# Editing a minibinder against a bacterial DUF669 domain

A phenylalanine on one helix of the target, a bacterial DUF669 domain-containing protein, was the most distinctive residue of this site. Lysines and arginines lay nearby, along with a pair of tryptophans on strands. All structures and binding effects described here were inferred by computation, not observed in experiments.

Target sequence: MTDEELKNITLSEEDLKESTYFTEGVHAVTITEAGFEKNPNGKVFLNVKVEGVNGEQGESRLWFTGAATPFSVDKIRKIFVHNAKDDDQKQKVRDFFKNMKSLYEMSQLIQKLPGKSCWYTVEKTEETYTDNNGDEKHRYERNIWSYEPKLKNKTDEVIEDIPEEVDLSEIPF

Starting minibinder, 72 residues: SLLDKEYDEEIMKKLYKILVEAAKDVDFSKLKVSDKRKQEIRENLERFGKGDYDYELDPQELDRMAEILFVQ

Co-folded model of the target and the binder:
């Protein structure tokens, strides 16, 4: 690329913003992106990206494989219902899902997910792995919810444990 | 609203039934979770099969179990 071409590509404050990650717990979030993807094994999921009130960045995967599919559909439906402005819109959302025939209709609907509010949880699991430095780390579960969830295994200690967000290749499907 | 809660409960009853039925075909020895977590899942499947639901906490556990049981 020429120097002039590079000069014509400006950088915004958003382009330069440093990312932060969610701590363990329950967070009020806004959905920023949503898109269908396949993993290396060919399994289909919806990747939902969220942003917290302090600029935290996070992701959650909703799987459309076998018996998992109806649970992912329910989660998306509930997010749209809870974000609907009135009962008429809630009923239109319910009717749209009743008439859905394929992921094509879902692919059109999920384009409206950015800007919706929901809840994001980060929960430490008992599963561990060894990082590149030889340190034992915990795997974390990351989920979105249409309602504020209650965490059964919330710790009583105030320990800020920032999960390793960027290593999505090591997260179980 | 109360109407939204009733709608969610009806759908959750359907999802609990789907979970319990589909879990019958799952080989628990192949799940990539701890033995403690496997036992918790078995206990929850037994409760759900009996219709013993906690409509506030079990929807969260339902989704976690579905990912563990069916996404592996």

That phenylalanine, target F71, met L15, I18 and L19 from the binder's first helix and L62 and A66 from its third. Further along the third helix, binder F70 lay against target A67 and A68, while binder Q60 rested on target W145, Y147, P149 and K150. Salt bridges surrounded these contacts. Each variant was compared with the parent, meaning the best design up to that point.

## 1. A66→Y

For A66→Y, predicted binding went down. In the parent, this alanine on the binder's third helix touched target F71. With tyrosine, the complex could not be modelled reliably, possibly because the ring had no room. Alanine was kept.

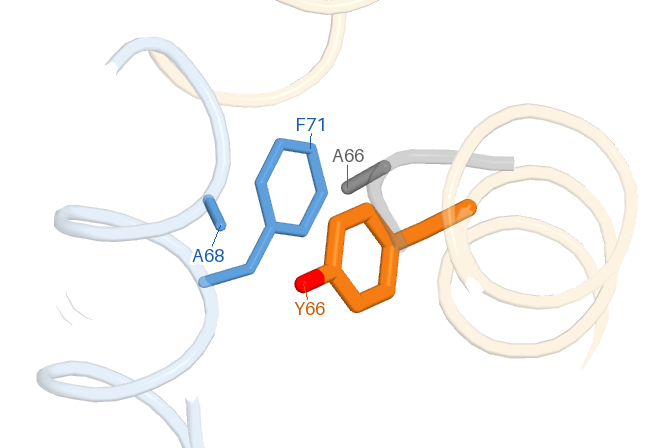
A66→Y near target A68 and F71, with the old side chain gray, the new one orange and target residues blue. The close-ups each come from a single predicted structure, whose polar contacts are dashed; the text counts only contacts that most of the models share.

## 2. D4→W

D4→W was expected to weaken binding. Binder D4, early in the first helix, had formed salt bridges with target K90 and R94, which an uncharged tryptophan cannot do. The variant's placement was uncertain, so the lost charge was only a likely cause. Aspartate stayed.

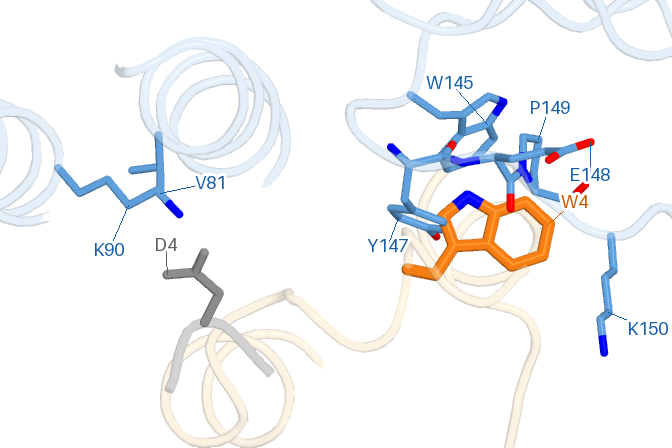
D4→W, with the variant laid onto the earlier design's pose, showing target residues including K90, W145 and Y147.

## 3. L15→F

L15→F left the binder's modelled hold on the target much looser than the parent's. This first-helix leucine had nestled against target P70, F71 and D74. No dependable arrangement emerged with phenylalanine, whose broad, rigid ring may have been too large for the spot. The edit was dropped.

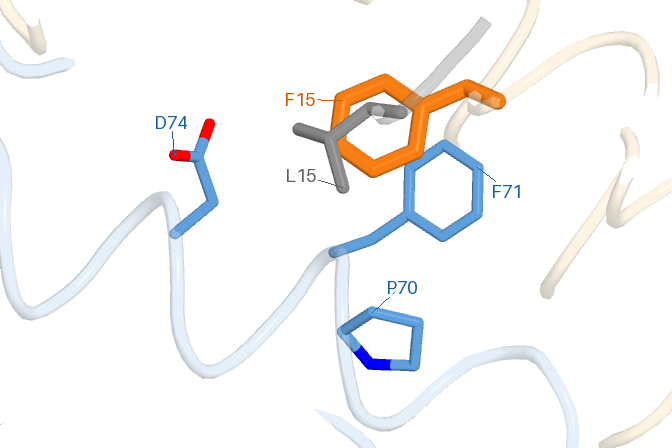
L15→F beside target P70, F71 and D74.

## 4. F70→H

With F70→H introduced, the prediction was a large impairment of binding. Binder F70 had covered target A67 and A68, a small nonpolar patch. Histidine offers a smaller, more polar ring that probably suited it less well, though the model was too uncertain to show new contacts. The parent stood.

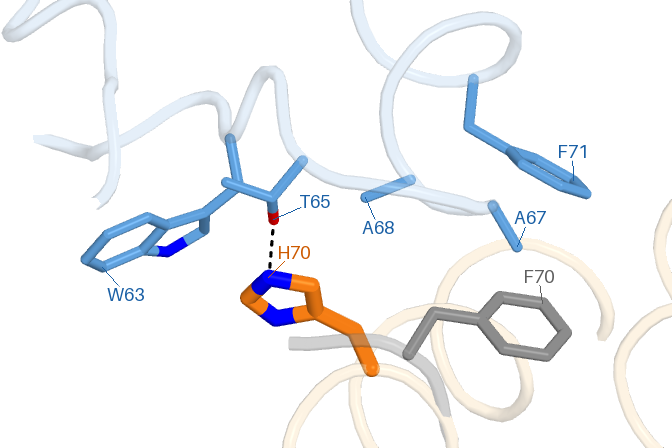
F70→H among target W63, T65, A67, A68 and F71.

## 5. L57→E

The L57→E variant showed better predicted binding. Leucine, in the binder's third helix, had simply leaned against target K150, whereas glutamate formed a salt bridge with it. Pairing with the lysine's charge was the likely advantage. This variant became the parent.

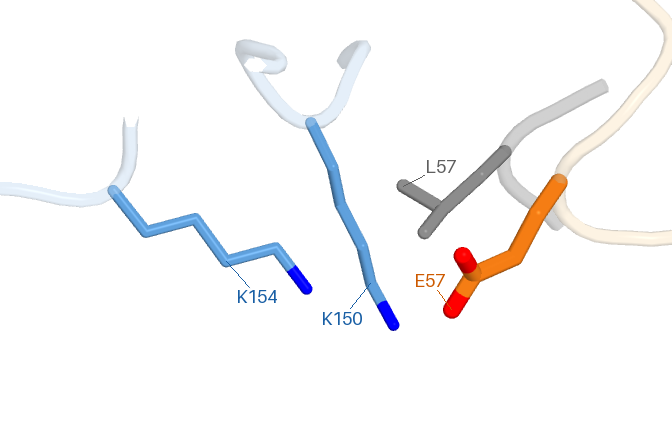
L57→E near target K150 and K154.

## 6. D54→N

The computed verdict on D54→N was essentially unchanged binding. Neither side chain at this binder loop position made lasting contact with the target. A backbone hydrogen bond between binder Q60 and target Y147 disappeared at no evident cost. The edit was not adopted.

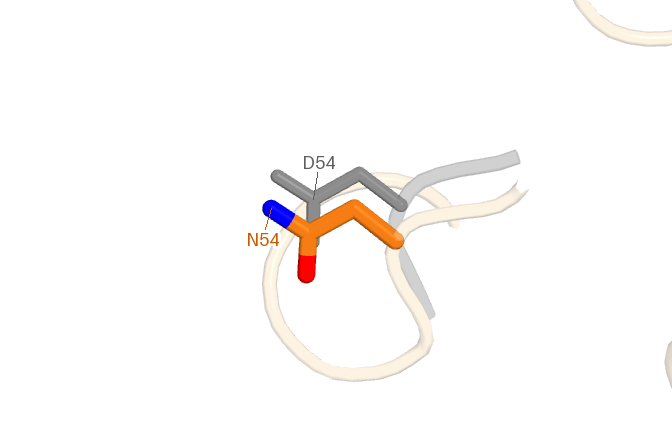
D54→N, with no target residue close enough to be drawn.

## 7. F70→N

For F70→N, predicted binding fell sharply. In the current parent, binder F70 touched target F71 as well as A67 and A68. Asparagine kept no stable contact, and binder V71 also came away from target W63. A short, polar side chain apparently could not replace the nonpolar ring, and F70 was retained.

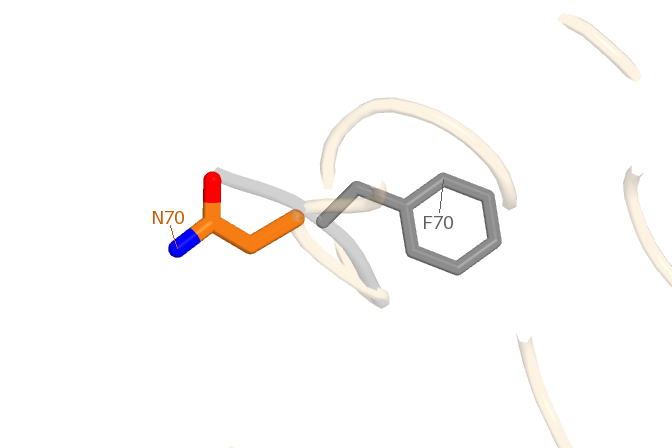
F70→N, with the old binder laid onto the new pose and no target residue close enough to be drawn.

## 8. L15→M

L15→M was expected to weaken binding, and it was set aside. Methionine reached the same target residues as leucine: P70, F71 and D74. The hydrogen bond from binder Q60 to target Y147 was lost, but that had been harmless in variant 6, so the contacts did not explain the result. Together with L15→F, it suggested a preference for leucine's compact, branched shape.

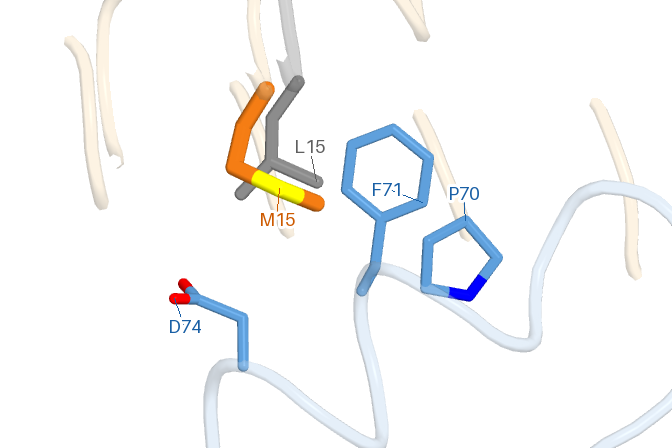
L15→M beside target P70, F71 and D74.

## 9. A66→V

A66→V loosened the binder's predicted hold on the target. Valine still touched target F71 and added A68, while binder R64 reached target E141. However, binder F70 lost target A68, and binder Q60 lost its contacts with target Y147. As with tyrosine, extra bulk here seemed to disturb the fit, so alanine remained.

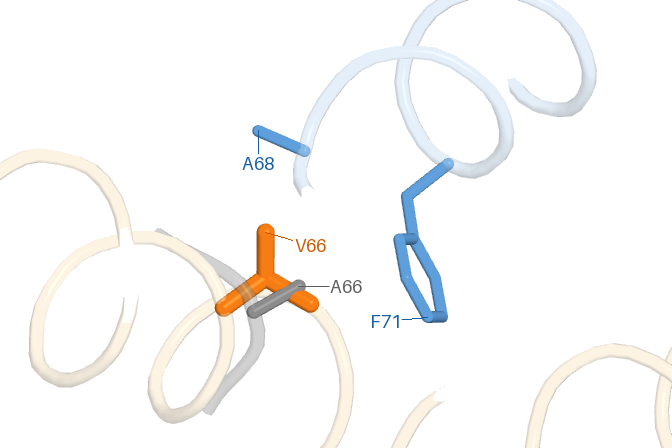
A66→V next to target A68 and F71.

## 10. D8→E

With D8→E introduced, the computed verdict for binding was improvement. Aspartate, on the binder's first helix, had made no persistent contact. Glutamate carries the same charge one methylene further out, and it formed a salt bridge with target R77. That reach probably explained the gain, which came even though binder Q60 lost its hydrogen bond to target Y147. The new parent carried L57→E + D8→E.

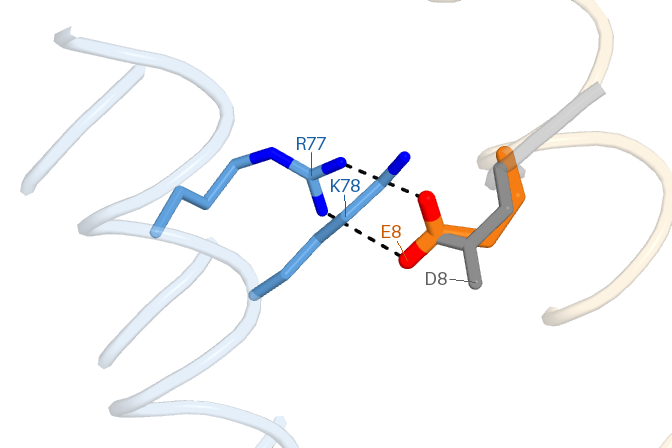
D8→E near target R77 and K78.

## 11. F70→E

The F70→E variant showed far poorer predicted binding. Glutamate stayed against target A67 and A68 and hydrogen-bonded to the A67 backbone, but it no longer reached target F71. Binder I11 also lost target R77, and binder I18 lost target F71. The new hydrogen bond apparently did not repay putting a charge on a nonpolar patch, and the edit was discarded.

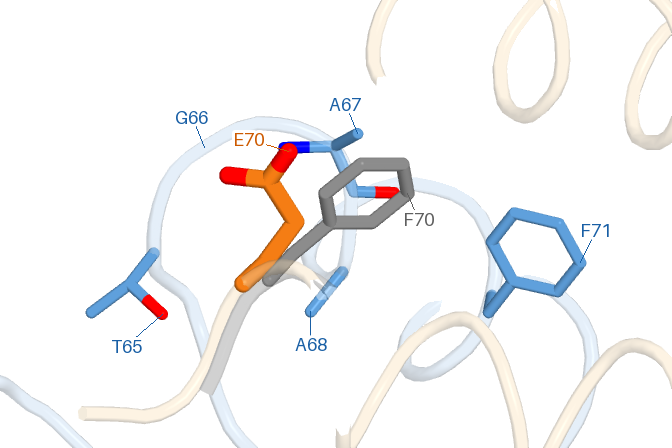
F70→E among target T65, G66, A67, A68 and F71.

## 12. R37→L

The modelled verdict on R37→L was binding about equal to the parent's. Arginine, in the binder's second helix, had sat near the like charge of target K152. Leucine removed that pairing but found no regular contact of its own. Any repulsion was presumably mild, and arginine was kept.

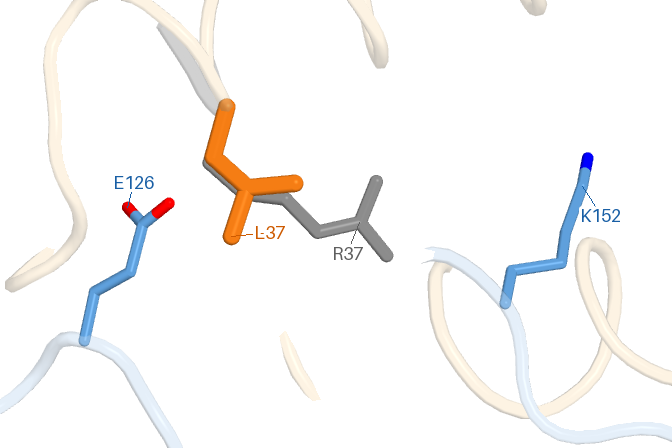
R37→L near target E126 and K152.

## 13. F70→W

For F70→W, predicted binding dropped steeply. Tryptophan kept target A67 but lost A68 and F71. Binder V71 gained a backbone hydrogen bond to target K43, while binder I11 parted from target R77. A large aromatic ring was therefore not enough, and the patch seemed to need phenylalanine's shape as well as its nonpolar character. The parent was unchanged.

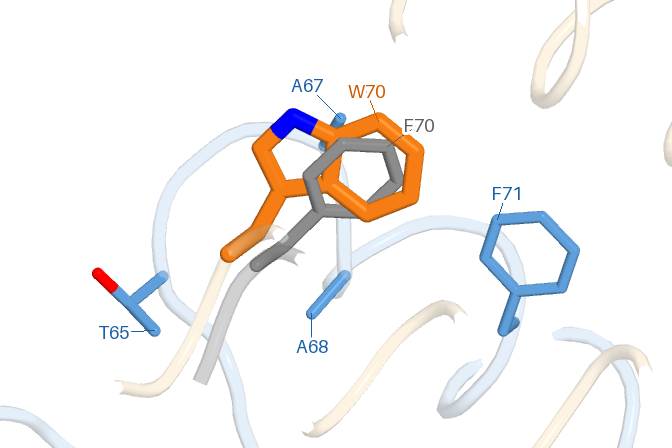
F70→W among target T65, A67, A68 and F71.

## 14. L15→F

L15→F, now made on the parent carrying E8 and E57, was expected to weaken binding greatly. Leucine's contacts with target P70, F71 and D74 again gave way to a complex that could not be placed with confidence. The added salt bridges did not rescue the edit, and leucine stayed.

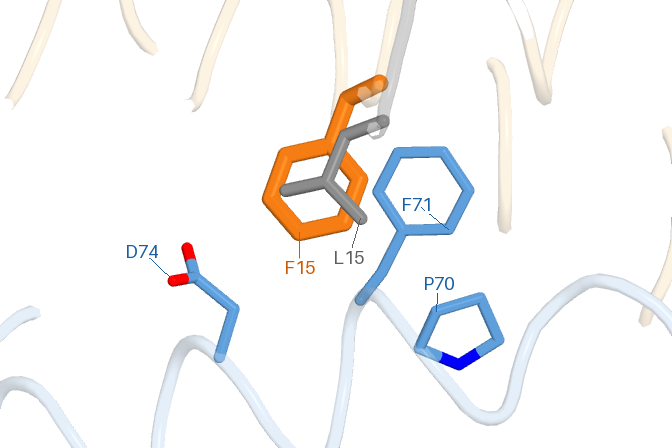
L15→F next to target P70, F71 and D74.

## 15. V71→G

V71→G left the binder's computed hold on the target tighter. Valine, in the binder's C-terminal loop, had rested on target W63, which glycine only grazed. Reduced contact did not explain the gain, although a more flexible tail may have settled more easily. The edit joined the parent.

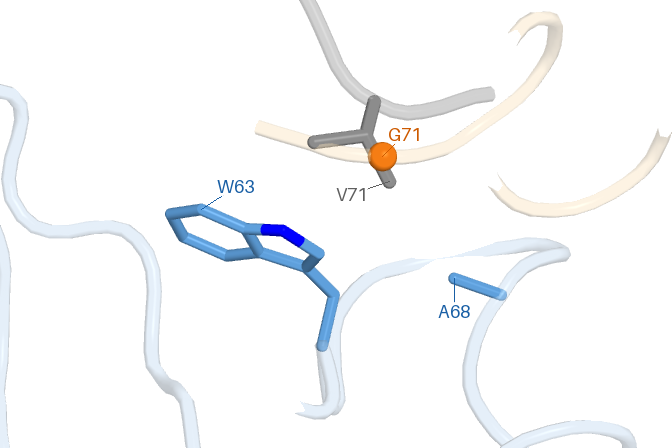
V71→G near target W63 and A68.

## 16. P59→K

With P59→K introduced, binding was predicted to improve. Proline, in the binder's third helix, had only brushed target Y147, whereas lysine lay against it. Lysine's long aliphatic stem suits an aromatic ring, and removing proline may also have eased the helix. Binder E8 came near the like charge of target D74 without cancelling the gain. This variant became the parent.

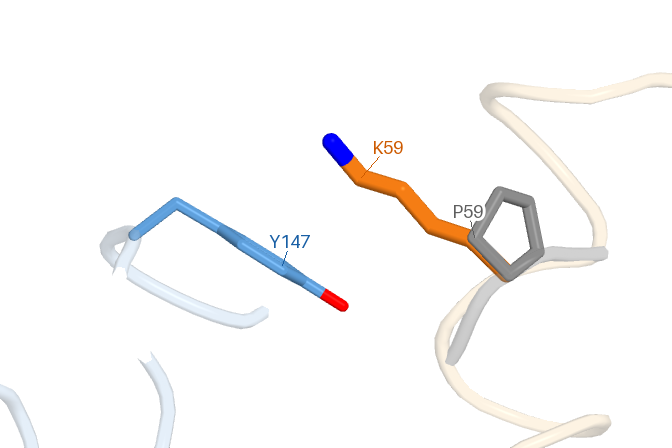
P59→K beside target Y147.

## 17. A66→E

The A66→E variant showed poorer predicted binding and was not kept. Glutamate still touched target F71, but binder F70 no longer did. Binder D63 lost contact with target K75 and also moved away from the like charge of target D74. Aromatic, branched and acidic replacements had all fared worse than alanine, pointing to limited room as the shared cause.

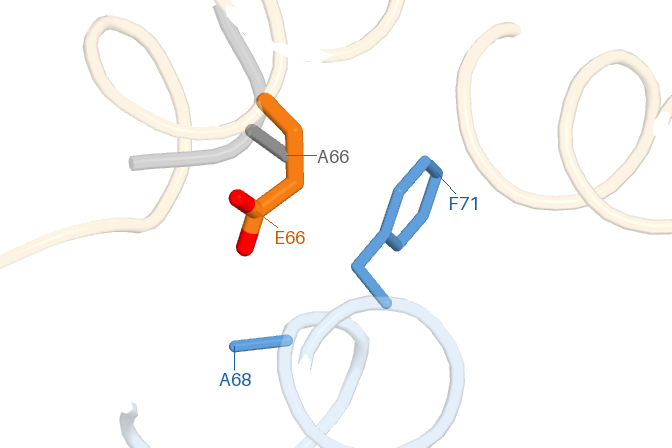
A66→E next to target A68 and F71.

## The best design and what the target wants

The best design was variant 16, carrying D8→E + L57→E + P59→K + V71→G. Its predicted binding was far better than the starting design's, and its interface was modelled with confidence.

Final sequence: SLLDKEYEEEIMKKLYKILVEAAKDVDFSKLKVSDKRKQEIRENLERFGKGDYDYEEDKQELDRMAEILFGQ

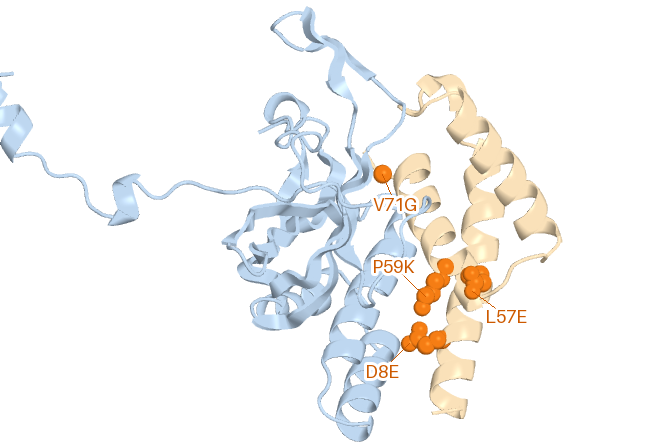
The whole final complex, with the target pale blue, the binder pale orange and the side chains that differ from the start as orange spheres.

The predictions favored a closely fitted nonpolar core around target F71, built from binder L15, I18, L19, L62, A66 and F70. Among the side chains tried, position 15 needed leucine, position 66 the small size of alanine, and position 70 phenylalanine spanning target A67, A68 and F71. Binder I18, L19 and L62 were never varied.

At the rim, the predictions favored acids able to reach the target's basic residues: binder D4 for target R94 and binder E8 for target R77. Binder E57 also helped when introduced, although its bridge to target K150 was absent from the final model. Binder positions 59 and 71 did better with lysine against target Y147 and glycine in the tail, respectively. Untested contacts completed the interface, notably binder Q60 and R64 around target W145 and K150, and binder S34 and K36 at target E126.

The edits to avoid, by these predictions, were added bulk at binder positions 15 and 66, polar or oversized replacements at 70, and a bulky neutral residue in place of the acid at 4.